# Mutations in a minibinder against an archaeal KH domain-containing protein

The target was a KH domain-containing protein from Candidatus Bathyarchaeota archaeon.

Target sequence: MERVVNVVREVAYAIVGPNKVKVEHSEGNQTLLITLRAVDRKSAGLLIGKNGRIISAIRVIAQVVGQSVNRTMKVVVEVFTEGNRA

Starting binder sequence: SLRAELRKILGEDVDSLSDEEAGARLFVYAMRKVIEAIRGGESLSDAQARVLGQLSPELKEFLRTFVRAFKDANPESAEELSEVERVLDAQ

All structures were predicted, and each mutation's effect came from comparing computed interfaces, not from measurement.

## F70W/L81R

The F70W/L81R mutant was strongly disfavored by the calculation. In the starting binder, F70 on helix 4 lay against target Q63, V64 and Q67, while L81 on helix 5 touched target V60. The mutant could not be placed reliably on the target. A larger ring may have crowded the site, or a charge may have suited the nonpolar V60 poorly, but the two effects were not separable.

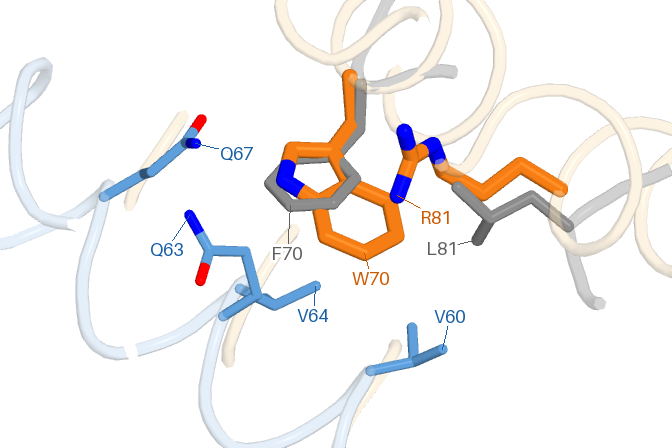
F70W/L81R laid onto the parent's pose, with old side chains in gray, new ones in orange and target V60, Q63, V64 and Q67 in blue. Throughout, dashed lines are the polar contacts of just the one model drawn; some don't hold up in repeat predictions, and the text doesn't count them.

## E20D

E20D left predicted binding about the same and was not kept. The shorter acid preserved the salt bridge from binder helix 2 to target R71. Elsewhere, binder F27 gained contact with target I61 and binder R39 formed a hydrogen bond to the backbone of target A14, without a net benefit.

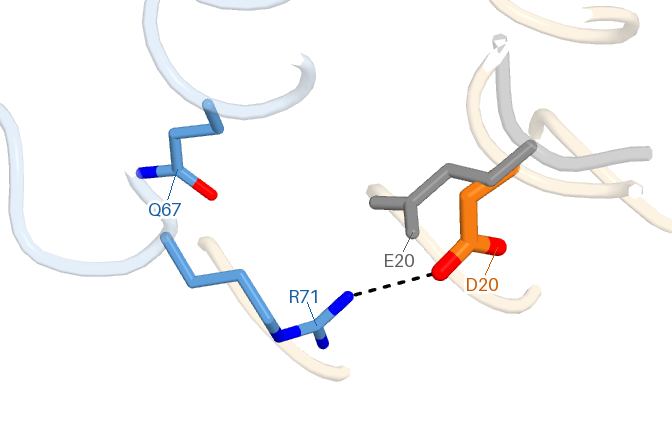
E20D beside target Q67 and R71.

## F70V

F70V produced a far poorer predicted binder than the parent sequence. It replaced the helix 4 ring that had spanned target Q63, V64 and Q67, and no dependable binding mode emerged. Valine, though hydrophobic, was probably too short to cover this stretch of target helix.

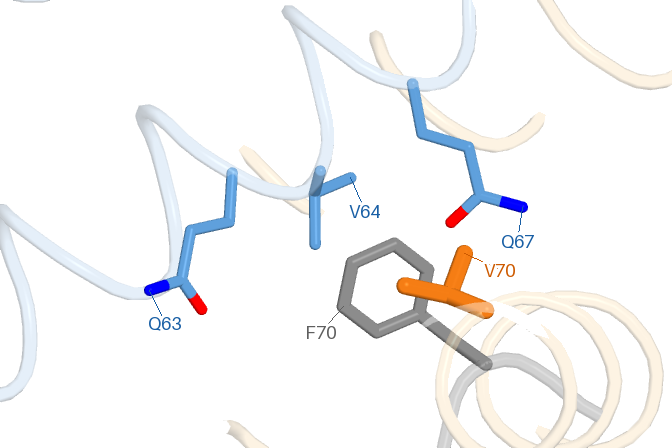
F70V with target Q63, V64 and Q67.

## F66L

The F66L mutant underperformed in silico. Binder F66, one turn from F70 on helix 4, had rested against target V64. With leucine the arrangement of the complex was uncertain, so new contacts could not be assigned. The result suggested that a broad aromatic face covered V64 better than a smaller, branched side chain.

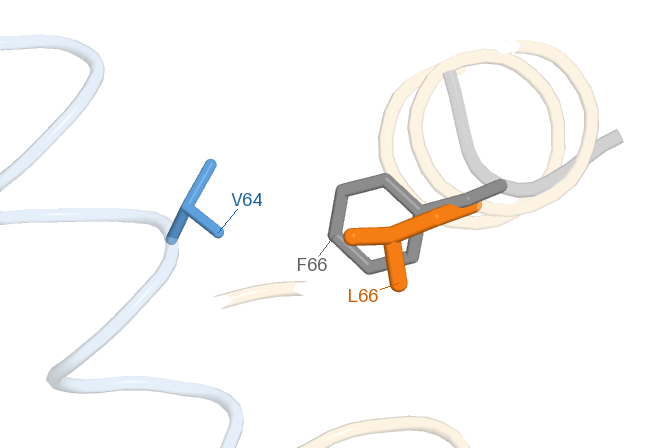
F66L next to target V64.

## V28M

V28M was expected to hurt binding severely. Binder V28 on helix 2 had contacted target I61, whereas the mutant had no well-defined position on the target. A long, flexible methionine may have been hard to accommodate where a compact valine had fitted.

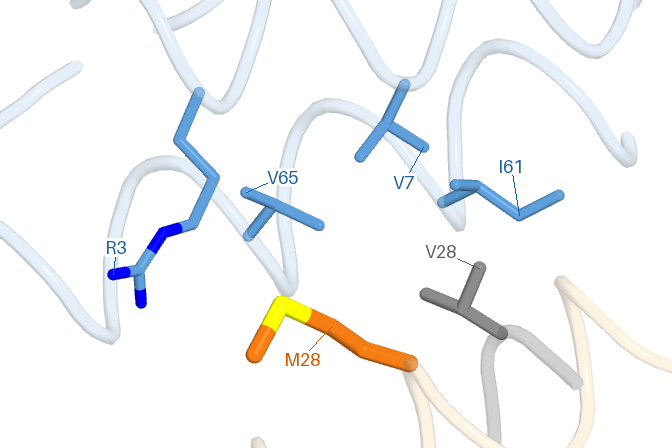
V28M among target R3, V7, I61 and V65.

## E20R/E83Q

E20R/E83Q outperformed the parent sequence in silico, and both mutations were carried forward. On binder helix 2, position 20 gave up its salt bridge with target R71 and instead packed against that residue, despite their shared positive charge. Position 83 on helix 5 made no persistent target contact in either form. Binder M31 also gained contact with target A57, while binder E80 lost its packing against target S56.

Arginines can associate through their flat guanidinium groups and aliphatic stems, which may have offset the repulsion. This mutant alone did not establish which mutation was responsible.

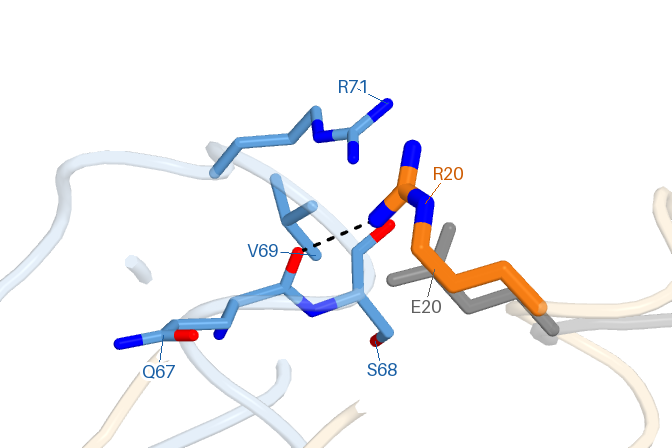
E20R near target Q67, S68, V69 and R71.

## N74Y

The calculation heavily disfavored N74Y relative to the new parent sequence. N74, in a binder loop, had formed a hydrogen bond to target Q67, and tyrosine merely leaned against that residue. Binder R20 and V28 picked up contacts with target S68 and V7, respectively, while binder M31 lost target A57. The small amide's hydrogen bond was apparently worth more than the added packing.

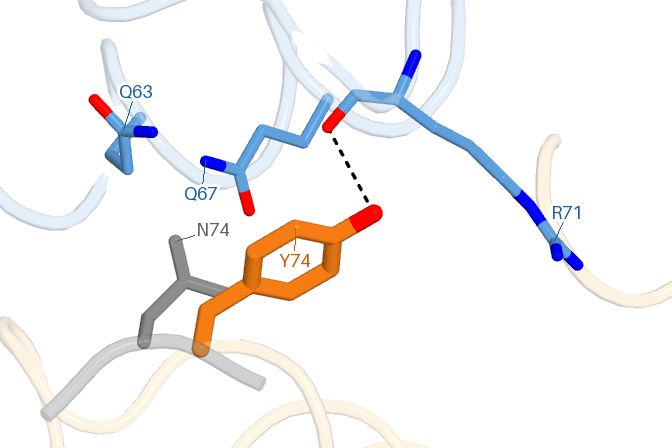
N74Y with target Q63, Q67 and R71.

## R32S

R32S made the design a much poorer predicted binder. From helix 2, binder R32 had formed a salt bridge with target E10 and packed against target V11. Serine only grazed target V11 and I61, and binder M31 lost its contact with target A57. Arginine probably suited this site because it offered both a charged tip for the acid and a long stem for the adjacent valine.

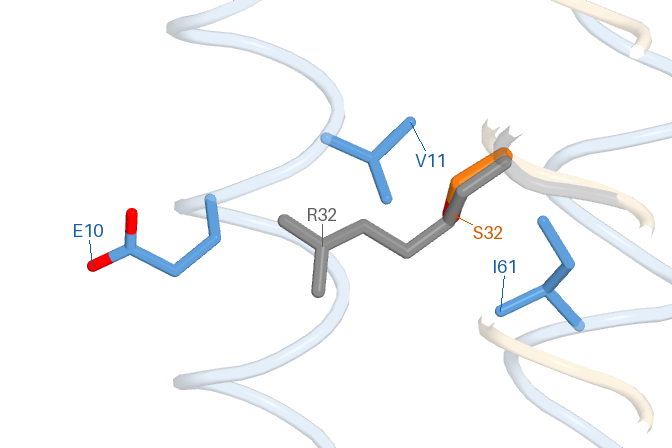
R32S with target E10, V11 and I61.

## V28L

V28L underperformed the parent sequence in silico. Leucine at this helix 2 position contacted target V65 in place of I61. Binder I35 gained contact with target V11, but binder R32 lost its packing there and binder M31 lost target A57. Together with V28M, this suggested that a larger side chain disturbed the fit of helix 2, even when it was hydrophobic.

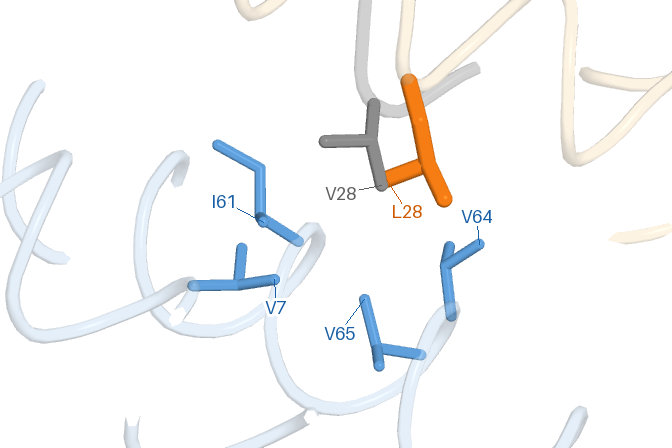
V28L among target V7, I61, V64 and V65.

## R20E

The reversion R20E was disfavored by the calculation. Packing against target R71 disappeared, and the glutamate made no lasting target contact, although it had formed a salt bridge in the starting design. Binder L81 also lost contact with target V60. Because binder Q83 remained in place, this comparison isolated position 20 and supported arginine as the source of the earlier gain.

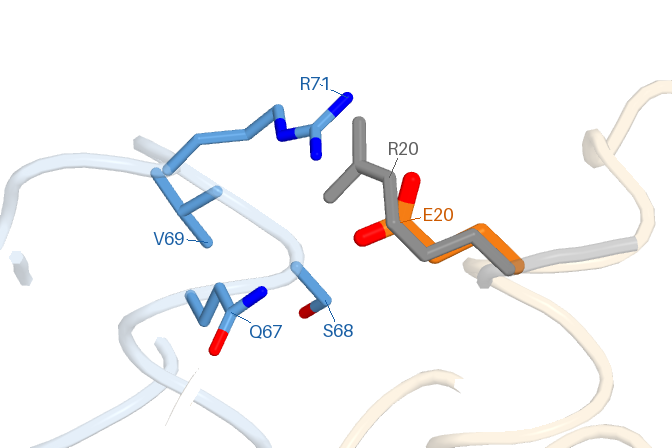
R20E near target Q67, S68, V69 and R71.

## R32A

With R32A, the binder underperformed in silico by a wide margin. Alanine could supply neither the charge that had paired with target E10 nor the long stem that had met target V11, and the modelled complex was unreliable. Its agreement with the serine result pointed to the loss of arginine as the problem, more than to the choice of replacement.

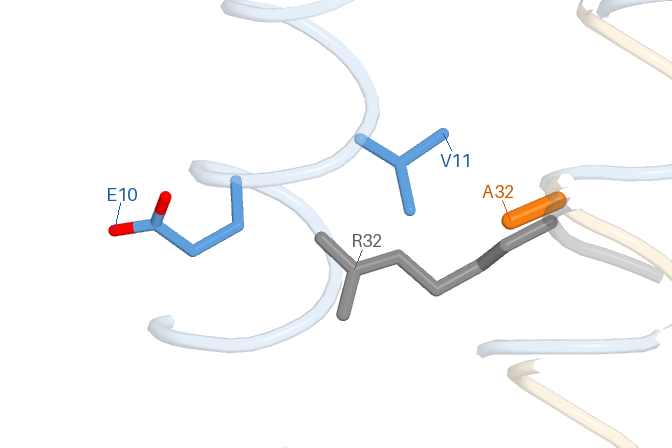
R32A beside target E10 and V11.

## R20L/E21D

The R20L/E21D mutant was a poorer predicted binder. On binder helix 2, L20 touched target S68, and the packing against target R71 was lost. D21 formed a salt bridge with target R3, whereas E21 had had no consistent partner. Binder M31 lost contact with target A57. The new ion pair may have been too little to make up for losing R20, although neither mutation was tested alone.

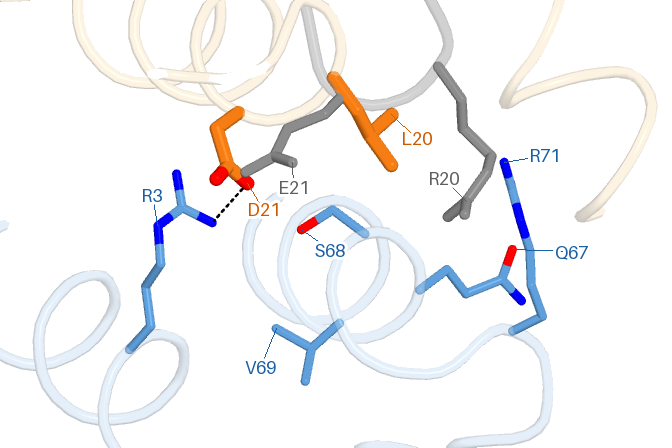
R20L/E21D with target R3, Q67, S68, V69 and R71.

## E21I

E21I was expected to hurt binding. The glutamate on binder helix 2 had made no stable target contact, and isoleucine only brushed target S68. Binder R32 gained packing against target E10, while binder M31 lost target A57. These small shifts did not clearly explain the outcome.

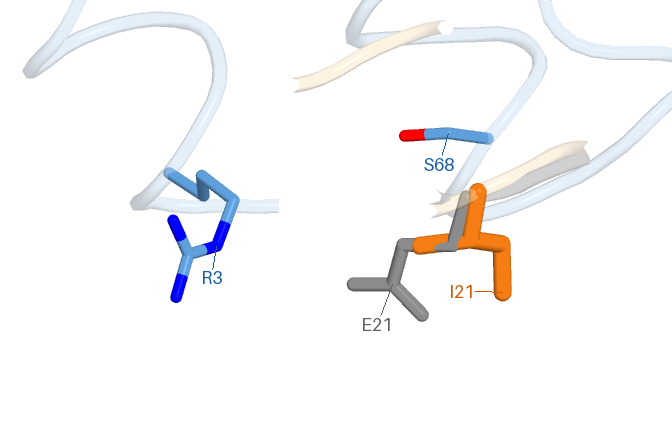
E21I near target R3 and S68.

## S77F

S77F was strongly favored by the calculation and became part of the parent sequence. The serine, in a binder loop, had not engaged the target consistently, whereas phenylalanine lay against target R59, V60 and Q63. Binder E80 gained a hydrogen bond to target S56, and binder L81 lost its contact with target V60.

The ring probably extended the interface by covering the valine and the nonpolar stems of the neighboring arginine and glutamine. As the only mutation in this mutant, S77F accounted for the gain.

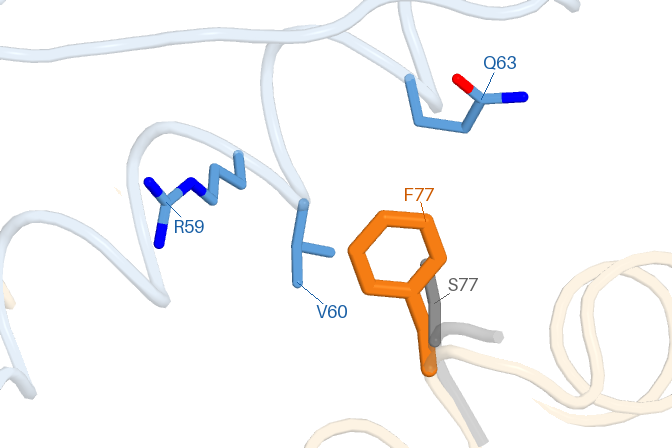
S77F with target R59, V60 and Q63.

## R3Y/F70H

R3Y/F70H underperformed the updated parent sequence in silico. Binder position 3, on helix 1, had no regular target contact before or after. On helix 4, H70 retained target V64 but lost Q63 and Q67. Binder V28 shifted from target I61 to V7, while binder F27 gained target I61 and binder R20 gained target S68. Reduced coverage by the smaller, more polar ring was a plausible cause, but an effect of R3Y could not be excluded.

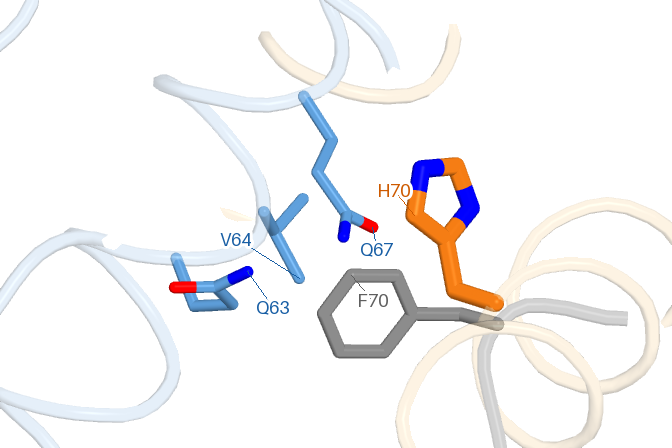
F70H beside target Q63, V64 and Q67.

## V67A

V67A was essentially neutral in the calculation and was not adopted. Neither valine nor alanine at this position on binder helix 4 made a sustained target contact, which probably explained why it tolerated a smaller side chain when its neighbor F66 had not.

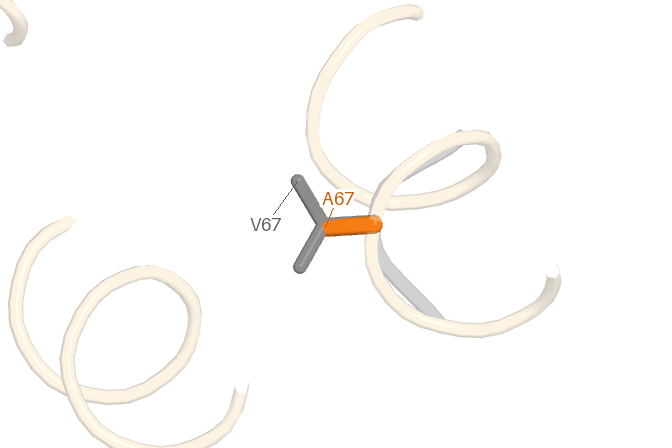
V67A, with no target residue close enough to be drawn.

## R32S/R39A

The calculation disfavored R32S/R39A, which shortened two arginines on binder helix 2. S32 lost the salt bridge to target E10 and made only glancing contact with target V11 and I61. R39 had donated a hydrogen bond to the backbone of target I15 and packed against I15 and L46, whereas alanine scarcely reached target I15 and I54. Binder I35 gained target V11, and binder N74 lost a hydrogen bond to target Q63.

The penalty was smaller than for R32S alone, perhaps because F77 now supported the interface. Since the parent sequences differed, the separate effect of R39A remained unknown.

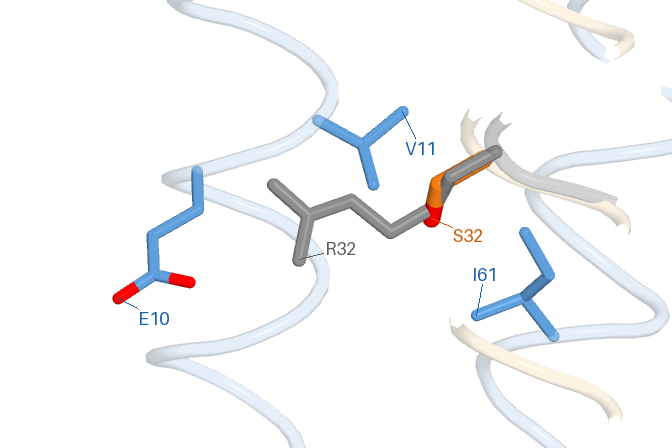
R32S near target E10, V11 and I61.

## V28T/Q83E

V28T/Q83E performed about as well as the parent sequence in silico, and neither mutation was retained. On binder helix 2, threonine exchanged valine's packing against target I61 for marginal contacts with target V7, I61, V64 and V65. Binder position 83 still had no steady partner on the target. Threonine resembles valine in size and branching, so compactness seemed to matter more here than strict hydrophobicity, though the two mutations could have offset each other.

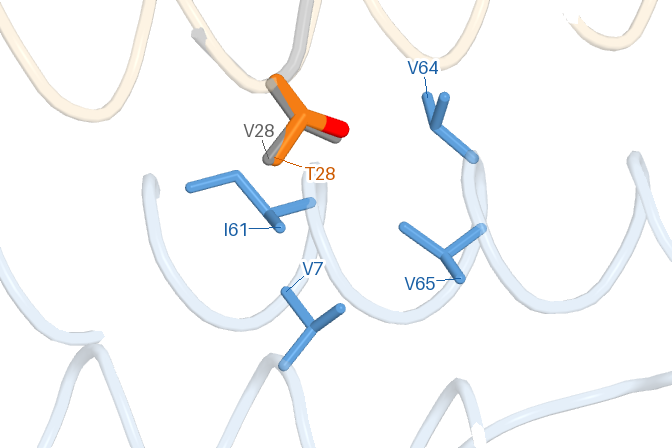
V28T among target V7, I61, V64 and V65.

## I38Q

I38Q yielded a poorer predicted binder, leaving the parent sequence unchanged. Both side chains at this position on binder helix 2 contacted target I54, so no lost contact explained the difference. A polar, flexible glutamine may simply have matched that hydrophobic residue less well than isoleucine.

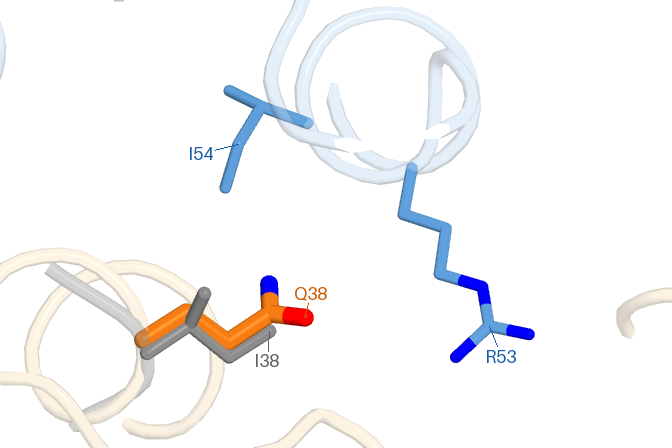
I38Q beside target R53 and I54.

## Final design: E20R/S77F/E83Q

The best design carried E20R/S77F/E83Q. It was a far better predicted binder than the starting design, and its interface was modelled with confidence.

Final binder sequence: SLRAELRKILGEDVDSLSDREAGARLFVYAMRKVIEAIRGGESLSDAQARVLGQLSPELKEFLRTFVRAFKDANPEFAEELSQVERVLDAQ

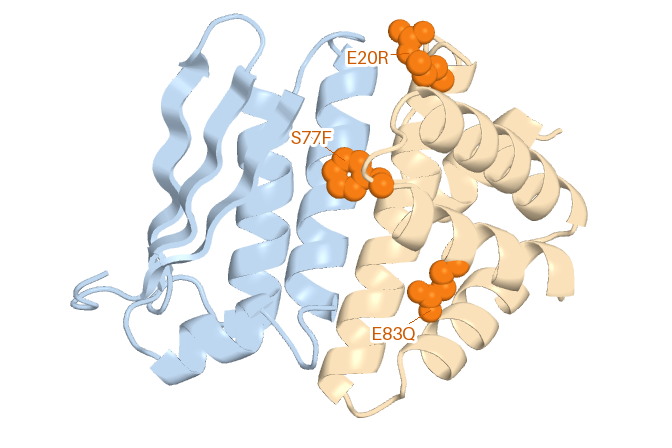
The whole final complex, with the target in pale blue, the binder in pale orange and side chains that differ from the start as orange spheres.

## What the predictions favored

The predictions favored hydrophobic coverage of the target's helices, with aromatic residues along the stretch from target R59 to Q67. Phenylalanine was the best residue tried at binder position 66, against target V64, at position 70, across target Q63, V64 and Q67, and at position 77, over target R59, V60 and Q63. On helix 2, the calculation preferred a compact, branched residue at position 28 near target I61, and isoleucine over glutamine at position 38 against target I54. Binder F27, M31, I35 and L44 added packing but were not mutated.

The favored polar residues were binder R32, reaching target E10 and V11, binder N74, hydrogen-bonded to target Q63 and Q67, and binder R20, packed against target R71 despite the like charge. Binder R39 and E80 also made hydrogen bonds, although their individual value was not established.

The changes to avoid, by these predictions, were shortening R32, enlarging V28, shrinking F66 or F70, placing a bulky ring at position 74 and making position 38 polar. Opportunities for salt bridges were an unreliable guide at binder positions 20 and 21. The largest computed gain came from giving an unengaged loop position, 77, an aromatic side chain that reached the target surface around V60.